# Mutating a minibinder against bacterial glycerol dehydrogenase

Target, bacterial glycerol dehydrogenase: MVTDALERIVEANTYLSGIGFESSGLAAAHAIHNGFTILEECHHLYHGEKVAFGTLAQLVLQNSPMEEIETVLNFCHTVGLPVTLAQMGVKEGIDEKIQAVAKATCAEGETIHNMPFPVSAQSVHAAILTADLLGQQWLAR

Starting binder: SKKEILKEAAGVILEAYNYVEDPATKAKIFELMKKLTDIAYDPNVSEEEVRRRAKELVKMAIEYAKQQ

A model of the two together, with the target as the first chain:
């Protein structure tokens, strides 16, 4: 079936994901991805969909230049990856749900603590909401 | 479907992009993102060709990430 071929792409080329992507360069994006797994409305999403939004949140968290954030927004939107919480399926109870996601993201042992600066659940919560706002503004253009 | 193939390939390329810290290598992976975008905009590319080209872009992104 169509998803079988897609799974082969991910499985054949996820070697780097299993070994290298737990390094500092992906620490926040993967932890945020894992944090979103606690929300039932996100369970149907492909791995890449959660990584896409996690990447946007990581760029905000690390104070990346707006030009880089907009480039990634454009790429994700063009290929059909979510750039907002609504596109992730999170439409109600956002503050409480994202507080829970941020707490899970910052759990002891999560990869986010490999970032070259300290992170807190509060900062991750703010970064996710900011990424969502930037995505909404992008779609409104 | 083409859309599902593109979404998963894009996710892997993004992971490689985030992993790499060297600016020159990040620029190379960024070019792969642009190529995947071009495939997404082209309605004349068959699903089989999308699969083939997306697989190659993913492979290149992984190789660039390994070089760091």
């Amino acid at each position: 079936m169509v998803t079988d071929a897609l799974e082969r792409i991910v499985e054949a080329n996820t070697y780097l994901s299993g070994i290298g992507f737990e390094s500092s360069g992906l620490a926040a994006a993967h932890a945020i991805h894992n944090g979103f797994t606690i929300l039932e409305e996100c369970h149907h999403l492909y791995h890449g969909e959660k990584v896409a939004f996690g990447t946007l949140a990581q760029l905000v968290l690390q104070n990346s230049p707006m030009e880089e954030i907009e480039t990634v927004l454009n790429f994700c939107h063009t290929v059909g990856l979510p750039v907002t919480l609504a596109q992730m399926g999170v439409k109600e109870g956002i503050d409480e749900k994202i507080q829970a996601v941020a707490k899970a993201t910052c759990a002891e042992g999560e990869t986010i603590h490999n970032m070259p600066f300290p992170v807190s659940a509060q900062s991750v919560h703010a970064a996710i909401l900011t990424a969502d706002l930037l995505g909404q503004q992008w779609l409104a253009r | 479907s083409k859309k599902e193939i593109l979404k998963e390939a894009a996710g892997v390329i993004l992971e490689a992009y985030n992993y790499v810290e060297d600016p020159a290598t990040k620029a190379k992976i960024f070019e792969l993102m642009k190529k995947l975008t071009d495939i997404a905009y082209d309605p004349n590319v068959s699903e089989e060709e999308v699969r083939r080209r997306a697989k190659e872009l993913v492979k290149m992104a992984i190789e660039y990430a390994k070089q760091q």

All structures and binding effects described here are predicted by computation, not measured.

## 1. L14W+T37S

L14W+T37S is strongly disfavored by the calculation, so the starting design remains the current lead. Binder L14, on helix 1, nestles among target A52, T55 and F75, while binder T37, on helix 2, rests against target T78. The mutant cannot be placed reliably. Tryptophan may overfill the leucine's site, though the two mutations are not separated.

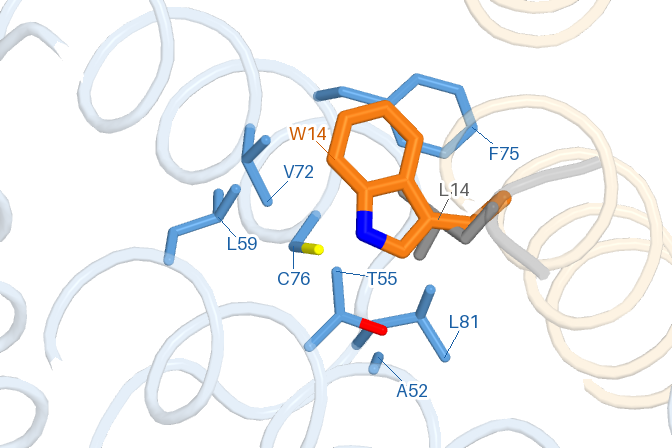
L14W near target A52, T55 and F75, with the old side chain gray, the new one orange and target residues blue. Throughout, dashed lines are the polar contacts of just the one model drawn; a bond that most other predictions lack is treated as absent in the text.

## 2. A16M+Y17N

A16M+Y17N makes no appreciable difference and is not kept. On helix 1, neither alanine nor methionine at binder position 16 holds a contact. Asparagine at 17 gives up the tyrosine's hydrogen bond to target E68, suggesting that this bond contributes little.

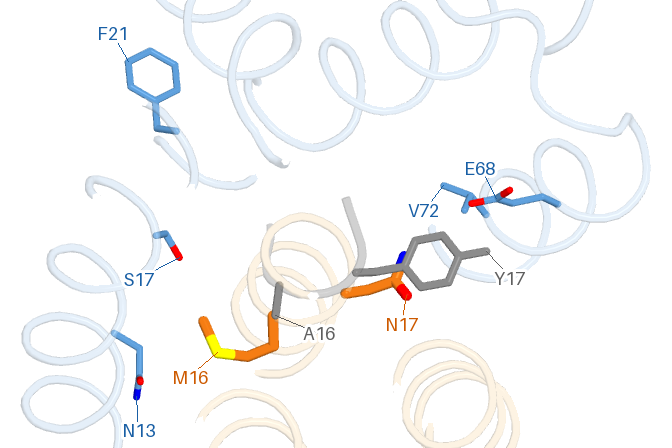
A16M+Y17N with target N13, S17, F21, E68 and V72.

## 3. Y17F

The calculation favors Y17F, which becomes the current lead. Removing the hydroxyl ends the hydrogen bond to target E68, and the ring only grazes target L59. Elsewhere, binder I13 gains contact with target F75, and binder F30 with target E68. A less polar ring may let the neighboring side chains settle more closely.

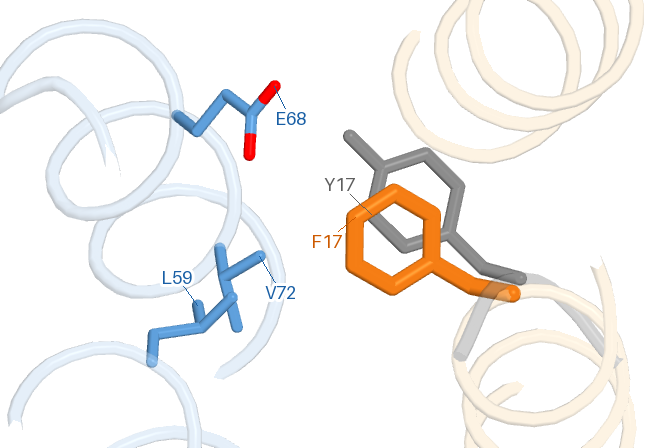
Y17F beside target L59, E68 and V72.

## 4. L36F

L36F is neutral, and leucine stays. On binder helix 2, the larger ring keeps contact with target F75 and also reaches target V79. Binder Y41 gains a hydrogen bond to target T78, but binder N18 loses its packing against target T55, so gains and losses may cancel.

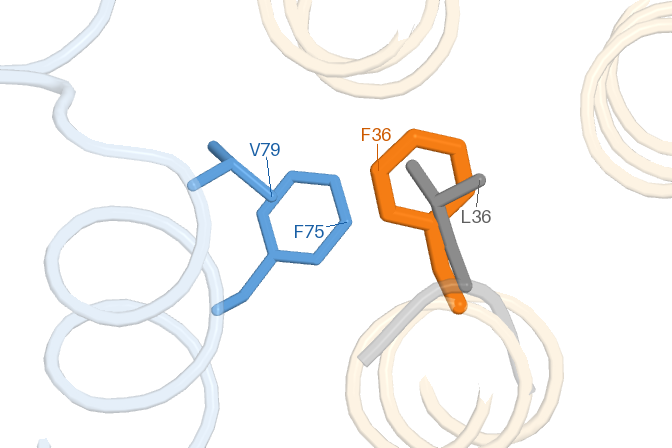
L36F beside target F75 and V79.

## 5. Q67E

Q67E leaves the prediction essentially unchanged and is set aside. Neither residue at this position on binder helix 3 engages the target steadily, which may be why the added charge matters little. Contacts shift around binder E15, N18 and Y19 without net effect.

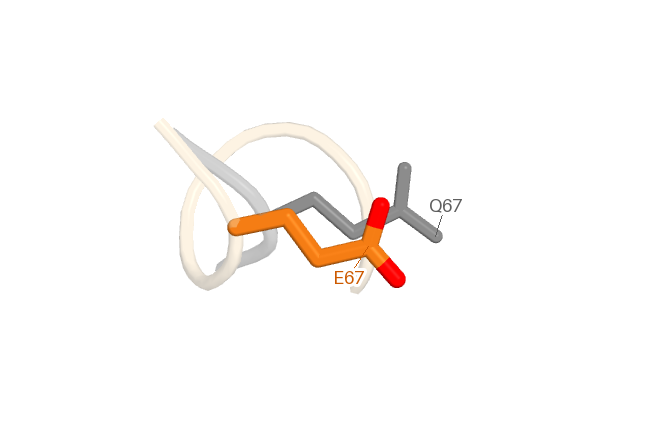
Q67E, with no target residue near enough to draw.

## 6. N18F

The calculation strongly disfavors N18F, and the current lead stands. Binder N18, on helix 1, lies against target L26 and T55 and hydrogen-bonds to target T55 and Q58. With phenylalanine, no dependable complex emerges. The ring cannot form those bonds and is probably too bulky for this partly polar site.

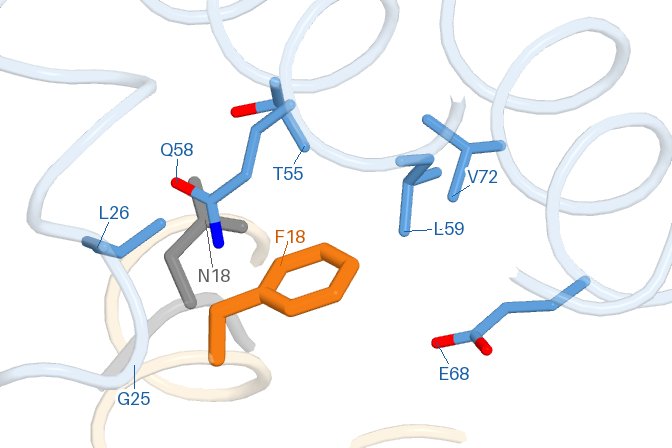
N18F among target L26, T55, Q58 and L59.

## 7. N18A+E21T

N18A+E21T is disfavored and dropped. Alanine loses the asparagine's hydrogen bonds and only brushes target G25, L26, A29, T55 and Q58. In the binder loop after helix 1, threonine loses the glutamate's hydrogen bond to target S24. Either loss could matter, as could those at binder K3, L6 and I13.

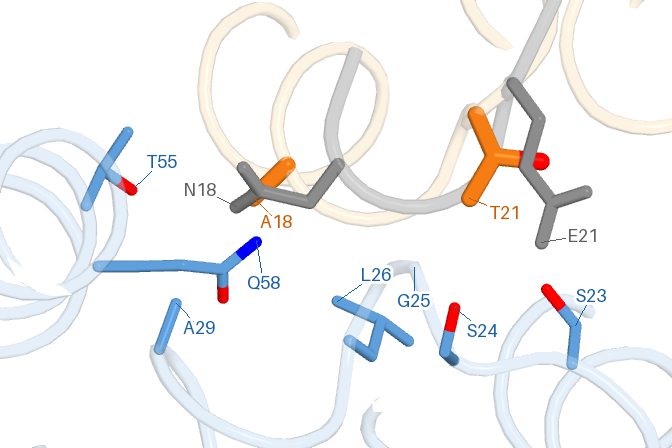
N18A+E21T with target S24, L26, T55 and Q58.

## 8. A10Y+N18R

A10Y+N18R is heavily disfavored, leaving the current lead in place. Binder A10, on helix 1, sets its methyl group against target F75 and V79, and binder N18 sits close to target L26 and T55. The mutant's position is uncertain. Both replacements are much larger, so crowding at either site is plausible.

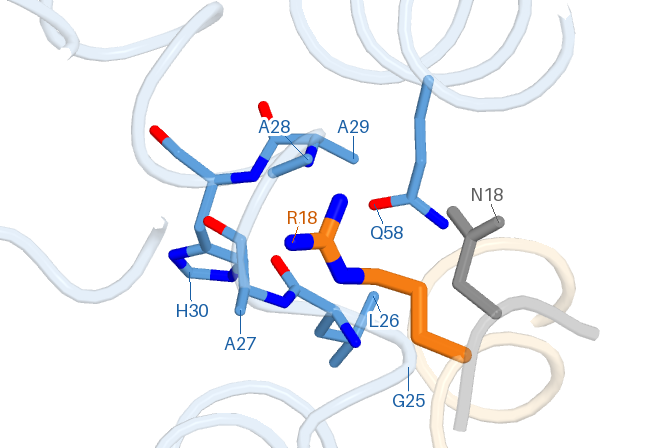
N18R, with the variant laid onto the earlier design's pose, near target L26, A29, H30 and Q58.

## 9. Y19W+M33L

Y19W+M33L is disfavored by a wide margin and discarded. Binder Y19, on helix 1, touches target I19 and S23, with a backbone hydrogen bond to the latter. Binder M33, on helix 2, leans on target F75. No reliable arrangement is found for the mutant; the wider indole or the branched leucine may fit poorly.

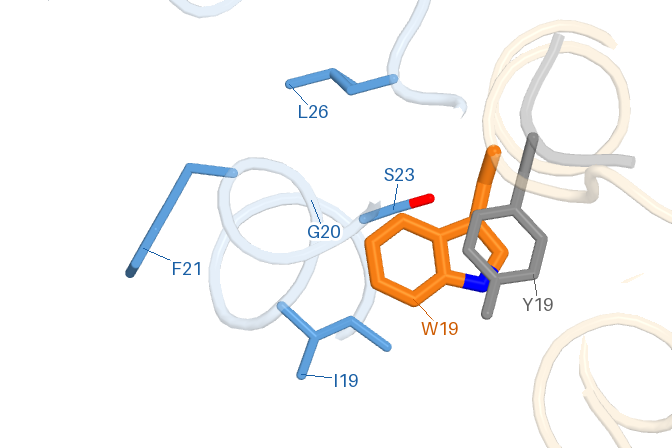
Y19W near target I19, G20, S23 and L26.

## 10. K3P

The calculation is indifferent to K3P, so lysine stays. Binder K3 hydrogen-bonds to the backbone of target T78 and rests against target V79, whereas proline only skims that valine. Binder Y19 gains contact with target G20. Proline is often tolerated in a helix's first turn, which may apply here.

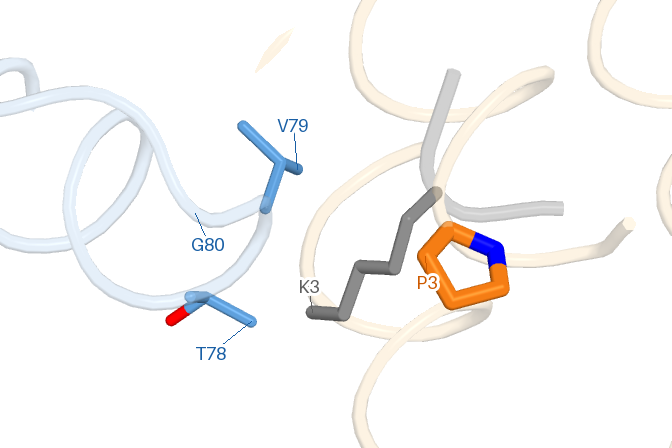
K3P beside target T78, V79 and G80.

## 11. L6M+M33W

L6M+M33W is strongly disfavored and goes no further. In the current lead, binder L6 on helix 1 meets target V79, and binder M33 meets target F75. The mutant has no trustworthy placement. Tryptophan may be too large for this hydrophobic patch, but a cost from L6M cannot be excluded.

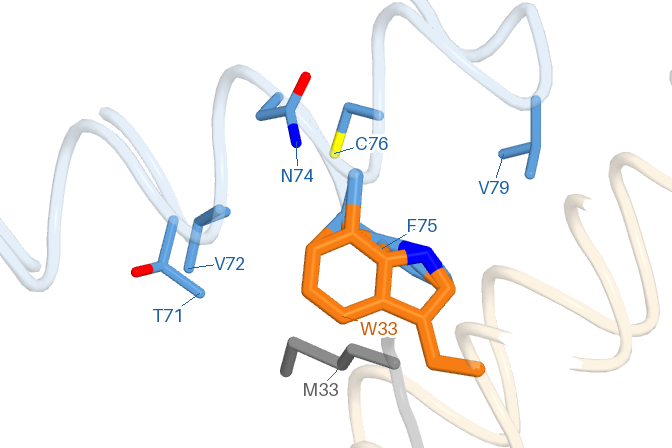
M33W near target T71, V72, F75 and V79.

## 12. D22N+Y41R

D22N+Y41R is favored, and both mutations join Y17F in the current lead. On binder helix 2, arginine preserves the tyrosine's packing against target T78 and adds a hydrogen bond to target N74. Its long stem and polar tip seem suited to this pair. Binder R51 also picks up target T3. Binder loop position 22 has no lasting contact before or after, although an indirect contribution remains possible.

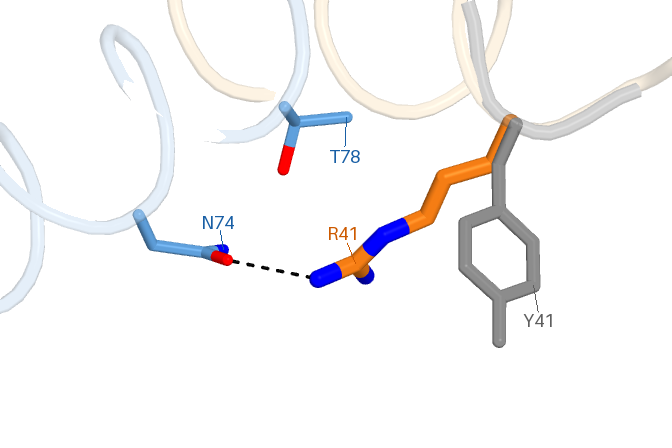
Y41R beside target N74 and T78.

## 13. L14M+V58P

The calculation disfavors L14M+V58P, and neither mutation is kept. Methionine retains the leucine's partners and adds target V72. On binder helix 3, proline loses the valine's faint contact with target I9 and A12, and binder R51 releases target T3. Proline may distort that helix, but methionine could share the cost.

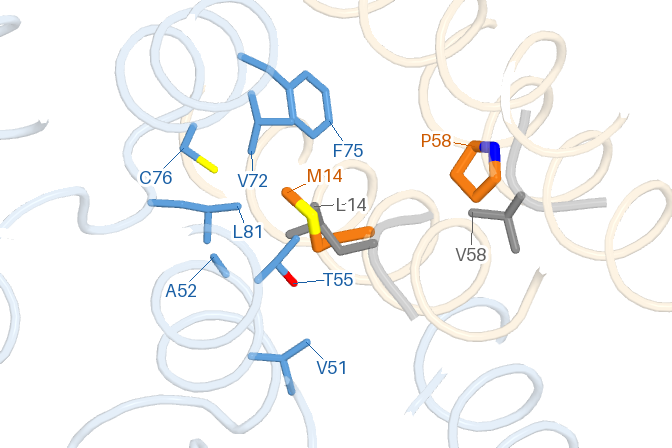
L14M+V58P, with target A52, T55, V72 and F75 drawn.

## 14. N18I+F30P

N18I+F30P comes out about level with the current lead and is not adopted. Isoleucine trades a hydrogen bond to target T55 for packing against target L26 and T55. On binder helix 2, proline loses the phenylalanine's contacts with target E68, T71 and V72. New packing may offset that loss, but the contacts do not clearly explain why a helical proline is tolerated.

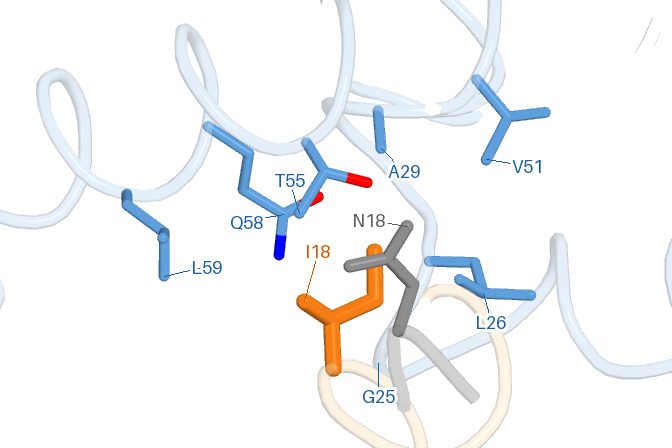
N18I among target L26, A29, T55 and Q58.

## 15. A10V+E15S

A10V+E15S is sharply disfavored and rejected. Binder A10 fits against target F75 and V79, while binder E15, also on helix 1, touches target F21 and hydrogen-bonds to target H47. The mutant complex is too uncertain to interpret. Valine may crowd the alanine's site, serine may fall short of the histidine, or both.

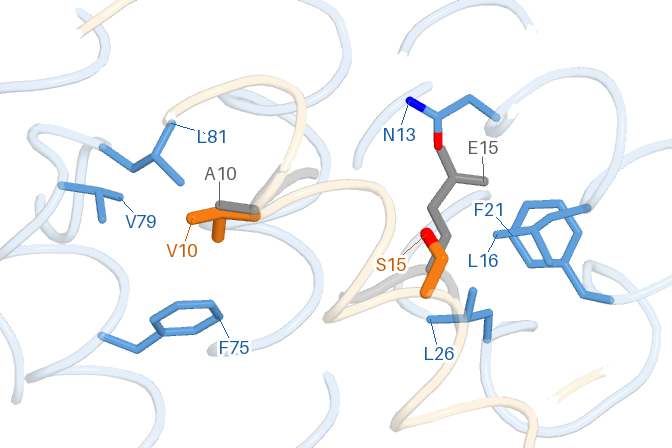
A10V+E15S with target L16, F21, F75 and V79.

## 16. L14M+A65T

L14M+A65T is disfavored, so the current lead holds. Methionine again adds target V72, and threonine on binder helix 3 firms up a light contact with target L16. However, binder F17 loses target T55, and binder K66 loses target Y15. Both pairs containing L14M are disfavored, hinting that leucine's shape fits better, although L14M is not tested alone.

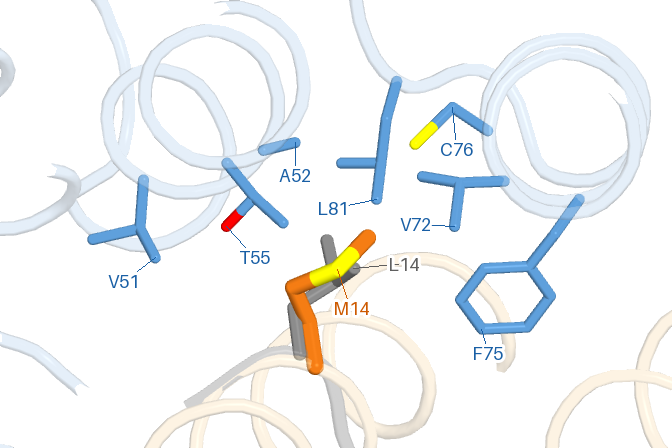
L14M among target A52, T55, V72 and F75.

## 17. N18S+K26R

The calculation favors N18S+K26R, and both mutations enter the current lead. At binder position 18, the hydrogen bond to target T55 gives way to a backbone hydrogen bond with target Q58. On helix 2, binder R26 forms a salt bridge with target E68, where lysine had no steady partner. Binder Y19 also gains a backbone-to-backbone hydrogen bond with target L26. Serine may permit a closer approach while arginine secures the charge pair, but their contributions are not separated.

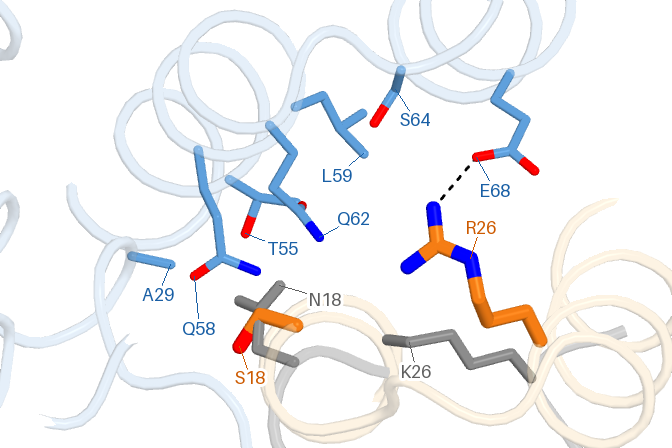
N18S+K26R with target T55, Q58 and E68.

## The final design

The best design carries Y17F+N18S+D22N+K26R+Y41R. The calculation strongly favors it over the start and models its interface with confidence.

Final binder: SKKEILKEAAGVILEAFSYVENPATRAKIFELMKKLTDIARDPNVSEEEVRRRAKELVKMAIEYAKQQ

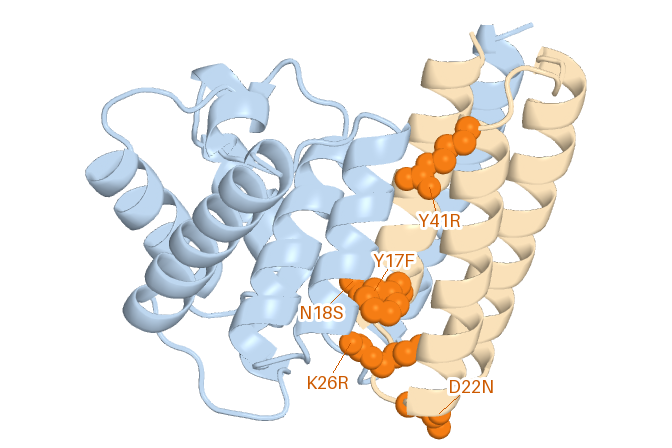
The final complex, with the target pale blue, the binder pale orange and side chains that differ from the start as orange spheres.

## What this target wants from a binder

The predictions favor a closely fitted hydrophobic center around target F75, supplied by binder A10, L14, M33 and L36. Alanine at 10, leucine at 14 and methionine at 33 appear safest, while 36 also accepts phenylalanine. Binder F17 lies against target T55 and L59 in the final model, and its advantage over tyrosine is the only gain traced to a single mutation.

Around this center, the favored designs use long, charged side chains: binder K7 with target E49, binder E15 with target H47, binder R26 with target E68, and binder R41 with target N74 and T78. Binder position 18 appears to suit a modest side chain, with serine in a favored pair and isoleucine in a neutral one, but alanine in a disfavored one. Binder Y19, I62 and K66 extend the interface over target Y15 and L16.

The predictions argue most directly against phenylalanine at binder position 18. Paired mutations also caution against arginine there, larger residues at binder positions 10, 14, 19 and 33, shortening binder E15, and proline within helix 3. Added contacts alone do not ensure better predicted binding.